A methionine lies on a helix of the target, a DUF3887 domain-containing protein from Shimia, at a site that mixes nonpolar side chains with acidic ones. The binder is a nanobody, numbered sequentially rather than by an antibody scheme. All structures and outcomes here are computed, and none has been confirmed by experiment.

Target: MKKFTAYAALLAICTASVTQAQTNQRTQFNQGLAMFNELVMQHELGEAIDLIQIDKAYGEKDIEALNDVLRKTVPDDFVGSSTVQSAALKNGFRQELLAYWTEAGDYFYVYILMHRREDGFAVLNLQYGKDVQELLGLF

Starting binder: QVQLQESGGGLVQPGGSLRLSCAASGFTFSIKEMRWYRQAPGEEREFVAFITTKRGITNYADSVKGRFTISRDNGKNTLYLQMNSLKPEDTAVYFCVAGLSGFGVSWGQGTQVTVSS

What does the edit p.Phe29Ser, in the binder's CDR1, do to the starting design?

Prediction: Binding is much stronger, and this becomes the running best. Neither side chain touches the target consistently, so local contacts do not explain the gain. It may be indirect: binder Lys32 now meets target Leu51, and binder Arg55 pairs with target Glu60, although other contacts disappear.

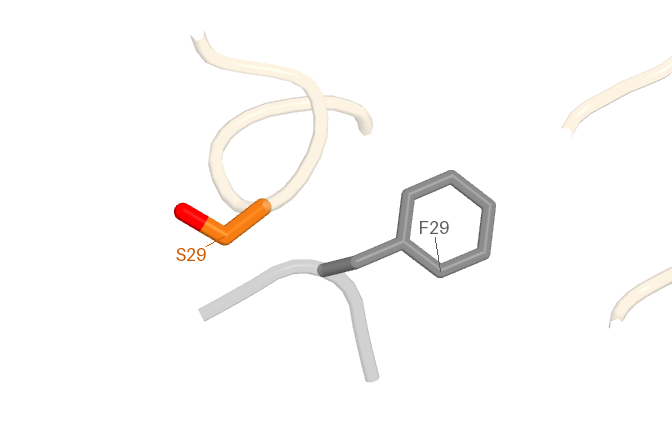
The p.Phe29Ser edit, old side chain gray and new orange, with no target residue (otherwise blue) near enough to draw. The close-ups each come from a single predicted structure, whose polar contacts are dashed; a bond that most other predictions lack is treated as absent in the text.

How does p.Lys54Ser in CDR2 compare with the running best?

Prediction: The edit is expected to reduce affinity. Lysine forms a salt bridge with target Asp50 and a hydrogen bond to the backbone of target Tyr58. Serine trades both for a hydrogen bond to target Glu47, probably a poor exchange on this acidic surface.

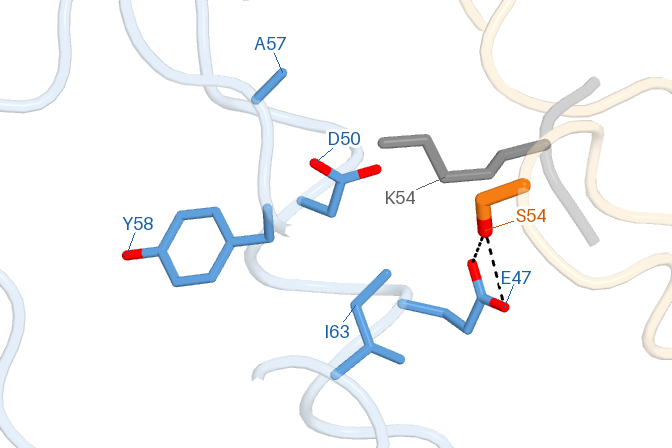
The p.Lys54Ser edit with target Glu47, Asp50 and Tyr58.

What follows from p.Phe103Tyr in CDR3?

Prediction: The design is less likely to bind, by the model. Phenylalanine nestles among target Phe29, Gly32, Leu33, Ile52, Met114 and Phe121. Tyrosine loses Leu33 and Met114, suggesting that this nonpolar pocket accommodates the added hydroxyl poorly.

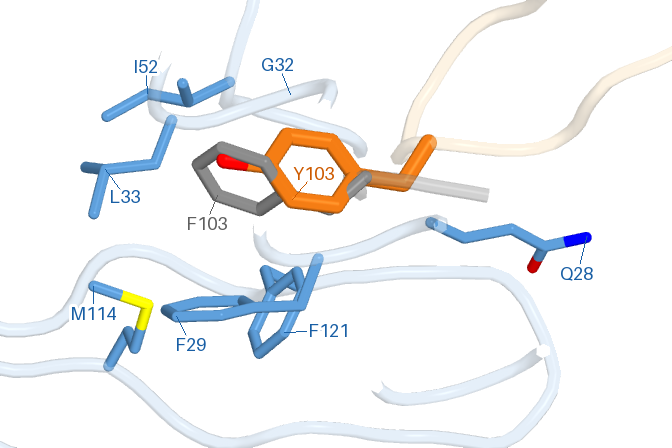
The p.Phe103Tyr edit with target Phe29, Leu33, Ile52, Met114 and Phe121.

What happens when p.Lys54Arg in CDR2 joins p.Ser101Ile in CDR3?

Prediction: Modelled binding is weaker. Arginine keeps lysine's bonds to target Asp50 and Tyr58 and adds a salt bridge to Glu60, while isoleucine touches target Ile54 as serine does. However, binder Phe103 loses target Leu33. The extra bulk may disturb the fit, but neither edit can be singled out.

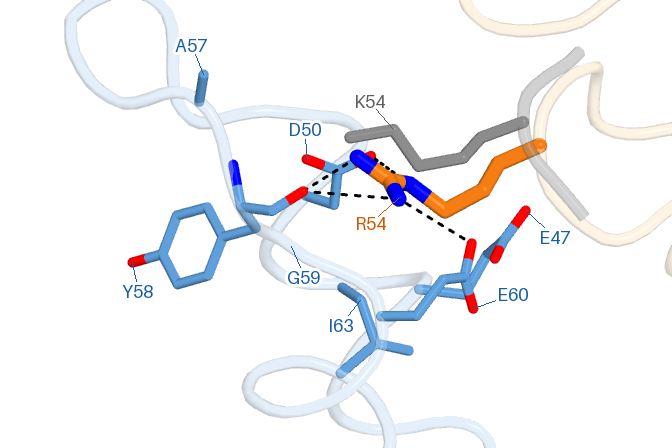
The p.Lys54Arg edit with target Asp50, Tyr58, Glu60 and Ile63.

How do p.Ile57Lys and p.Asn59Phe, both in CDR2, fare together?

Prediction: The pair is expected to enhance affinity, and both edits enter the running best. Lysine preserves isoleucine's contacts with target Leu39 and Glu44, gives up Glu47, and adds a salt bridge to Glu44. Phenylalanine rests against target Glu38, as asparagine does. Charge pairing and a broader contact surface could each contribute.

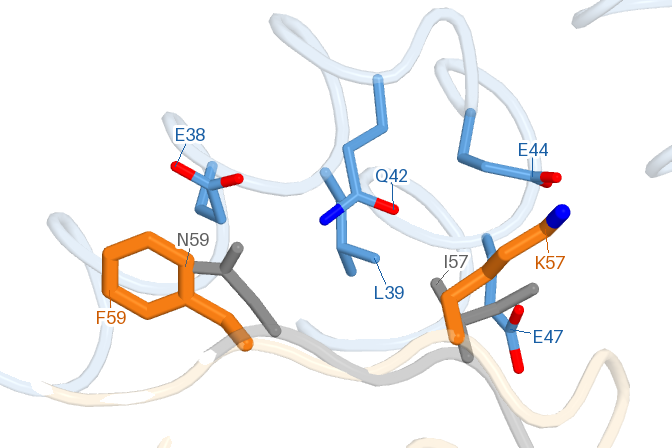
The p.Ile57Lys and p.Asn59Phe edits with target Glu38, Leu39 and Glu44.

What is the effect of p.Arg35Ser in CDR1?

Prediction: This edit is predicted to be severely damaging. Arginine lies against target Met35, the helical methionine, which serine hardly reaches. Binder Phe103 also loses a backbone hydrogen bond to target Gln28. Arginine has no salt bridge here, so its length may matter more than its charge.

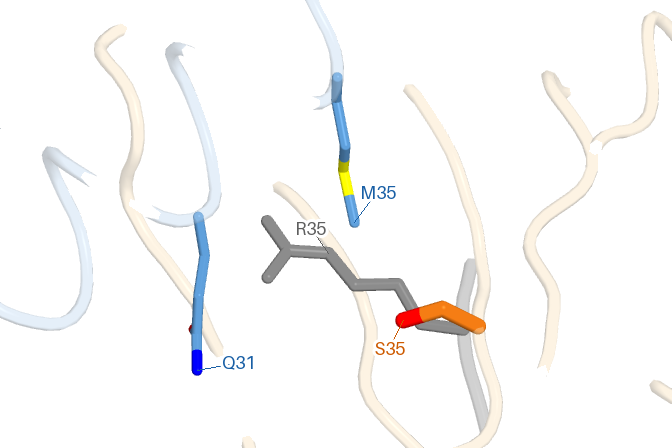
The p.Arg35Ser edit with target Gln31 and Met35.

Where does p.Phe103Leu in CDR3 leave the design?

Prediction: Computed binding is reduced. Leucine retains the backbone bond to target Gln28 and contacts with Phe29, Gly32 and Ile52, and it picks up Phe121. Like tyrosine, though, it loses Leu33. The pocket seems to select for shape as well as nonpolar character.

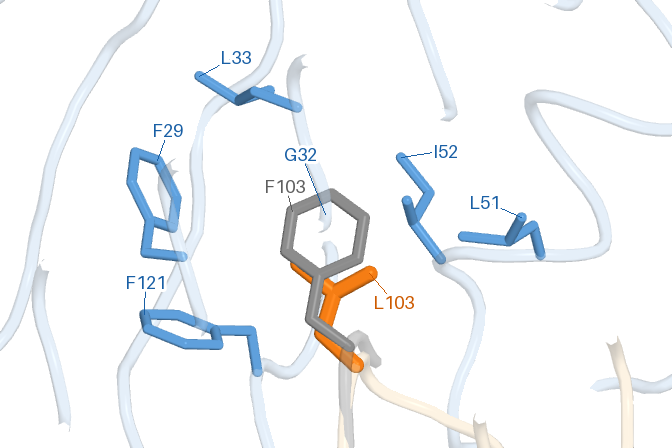
The p.Phe103Leu edit with target Phe29, Leu33, Ile52 and Phe121.

What comes of combining p.Glu33Leu in CDR1 with p.Lys54Ser in CDR2?

Prediction: By the model, this variant is less likely to bind. Leucine touches target Met35, whereas glutamate touches Leu51. Serine again bonds to target Glu47 but forfeits Asp50 and Tyr58. The serine edit is already unfavorable alone in an earlier design, so leucine's own effect remains unclear.

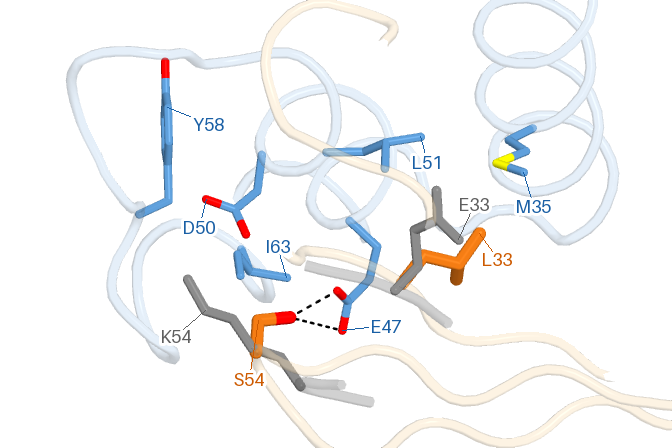
The p.Glu33Leu and p.Lys54Ser edits with target Met35, Glu47, Asp50 and Leu51.

How does the design respond to p.Thr58Ser in CDR2 with p.Phe103Gln in CDR3?

Prediction: Modelled binding is far weaker. Serine keeps threonine's backbone hydrogen bond to target Gln42. Glutamine leaves phenylalanine's pocket for target Ile54, Asp119 and Gly120, and binder Gly102 loses its backbone bond to target Ile52. The vacated pocket is the likelier cause, although the edits are not tested separately.

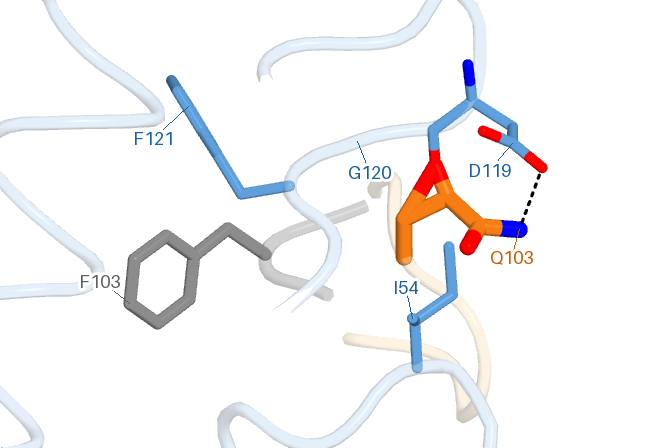
The p.Phe103Gln edit, with the old binder laid onto the new pose, beside target Ile54, Asp119 and Gly120.

What does p.Thr52Ile in CDR2 bring?

Prediction: The edit is expected to reduce affinity. Both side chains contact target Leu39 and Glu47, but only threonine has a hydroxyl to hydrogen-bond with Glu47. Losing that bond plausibly accounts for part of the decline.

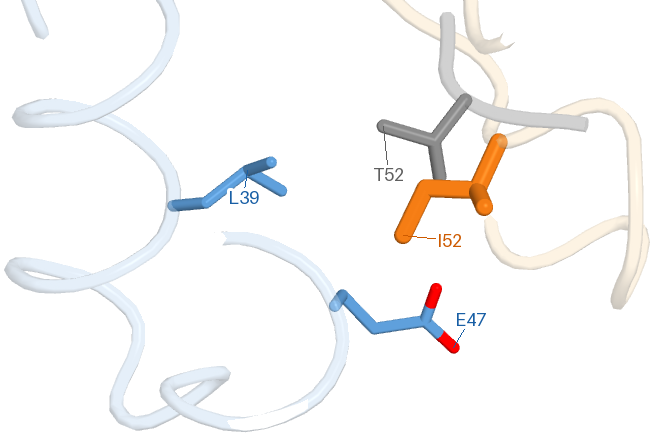
The p.Thr52Ile edit with target Leu39 and Glu47.

And what of p.Thr52Tyr with p.Phe59Asn, both in CDR2?

Prediction: Computed binding is weaker. Tyrosine hydrogen-bonds to target Asp50 instead of Glu47 and loses Leu39. Asparagine swaps phenylalanine's contact with target Glu38 for a hydrogen bond to Gln42. The binder shifts, perhaps to accommodate tyrosine's ring, though either edit could be responsible.

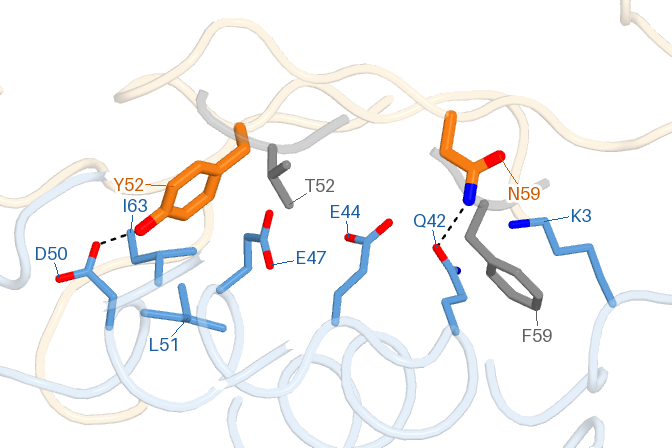
The p.Thr52Tyr and p.Phe59Asn edits with target Gln42, Glu47 and Asp50.

What results from p.Lys32Glu in CDR1 alongside p.Phe103Ser in CDR3?

Prediction: The combination is predicted to be highly damaging. The model cannot place this binder reliably, so its new contacts are unknown. Glutamate replaces a lysine paired with target Asp50, inviting repulsion, and serine removes the ring that fills the nonpolar pocket. Either or both could explain the loss.

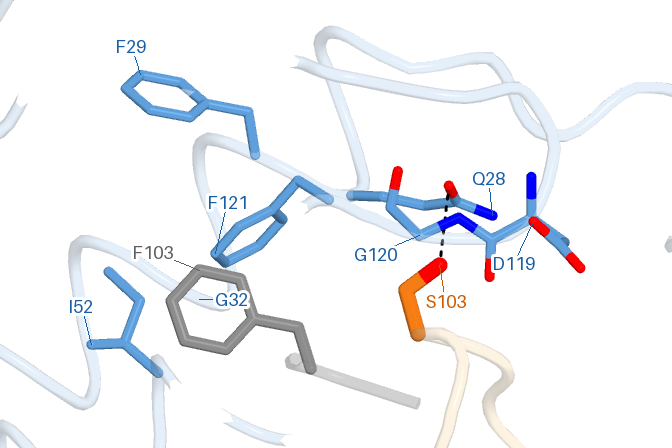
The p.Phe103Ser edit with target Phe29, Gly32, Ile52 and Phe121.

How does p.Ser101Gly in CDR3 fare?

Prediction: Computed binding is improved, and the edit is carried into the running best. Serine leans on target Ile54, while glycine only grazes Leu51, Ile52, Gln53, Ile54 and Asp119. Binder Lys32 gains a hydrogen bond to the backbone of target Lys56, and binder Arg55 a salt bridge to target Glu64. Glycine's small size and flexibility may let the loops settle more comfortably.

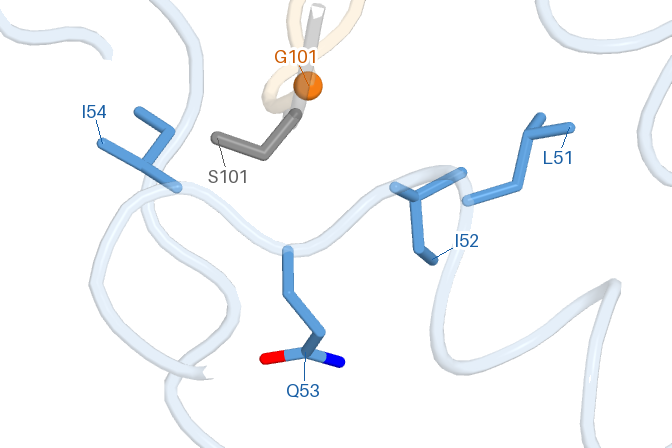
The p.Ser101Gly edit with target Leu51, Ile52, Gln53 and Ile54.

What is the outcome of p.Thr58Leu in CDR2?

Prediction: The edit is predicted to be tolerated, with essentially no change, and the running best keeps threonine. Both residues hydrogen-bond to target Gln42 through their backbone, which probably explains why the side chain matters little.

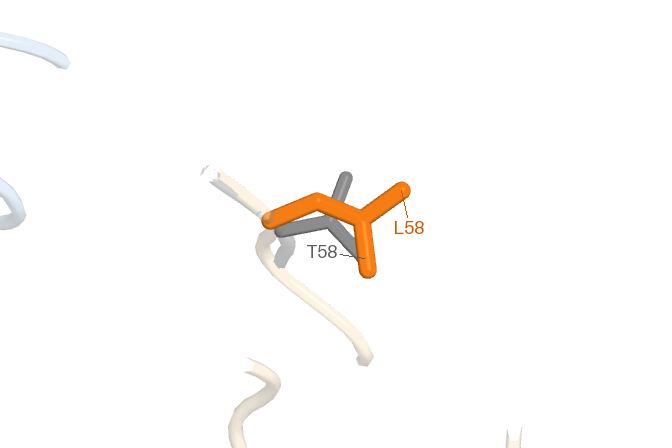
The p.Thr58Leu edit, with no target residue near enough to draw.

What does p.Phe50Leu do in CDR2?

Prediction: Modelled binding is reduced. Phenylalanine spans target Met35, Glu38 and Leu39, whereas leucine reaches only Leu39. The binder shifts, and its framework residues Tyr37 and Phe47 lose target Gln31 and Met35, respectively. The broad ring appears to help seat the nanobody against this helix.

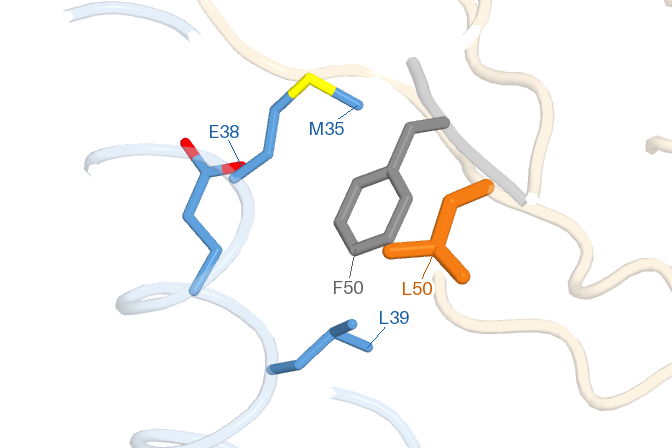
The p.Phe50Leu edit with target Met35, Glu38 and Leu39.

The best design overall carries p.Phe29Ser, p.Ile57Lys, p.Asn59Phe and p.Ser101Gly. Its predicted binding is far stronger than that of the starting design, and its interface is modelled with confidence.

Final binder: QVQLQESGGGLVQPGGSLRLSCAASGFTSSIKEMRWYRQAPGEEREFVAFITTKRGKTFYADSVKGRFTISRDNGKNTLYLQMNSLKPEDTAVYFCVAGLGGFGVSWGQGTQVTVSS

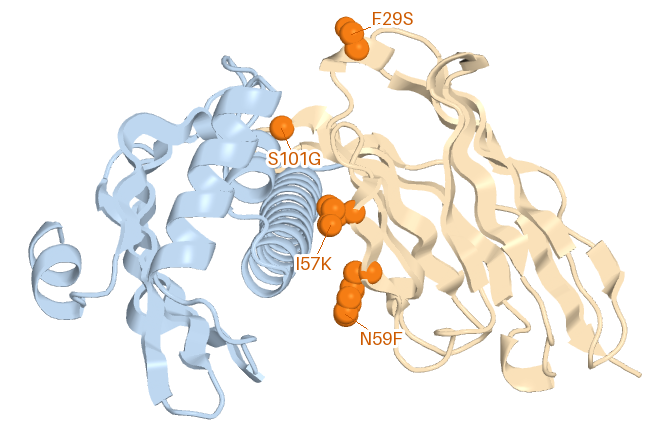
The final complex, target pale blue and binder pale orange, with side chains that differ from the start as orange spheres.

For this target, the predictions favor two nonpolar anchors. Binder Phe103 fills the pocket around target Phe29, Leu33 and Ile52, better than tyrosine or leucine does. The long binder Arg35 and aromatic Phe50 cover target Met35.

Nearby, they favor positive and hydrogen-bonding side chains facing the target's acids: binder Lys54 at Asp50 and the compact Thr52 at Glu47. Binder Lys32, also at Asp50, and Arg55 fit this pattern without being tested alone, and Lys57 and Phe59 are supported as a pair. Serine is preferred at binder position 29 and glycine at 101, while position 58 accepts threonine or leucine.

The predictions argue against shrinking binder residues 35, 50 or 54, making 103 smaller or more polar, and replacing Thr52 with a bulkier side chain.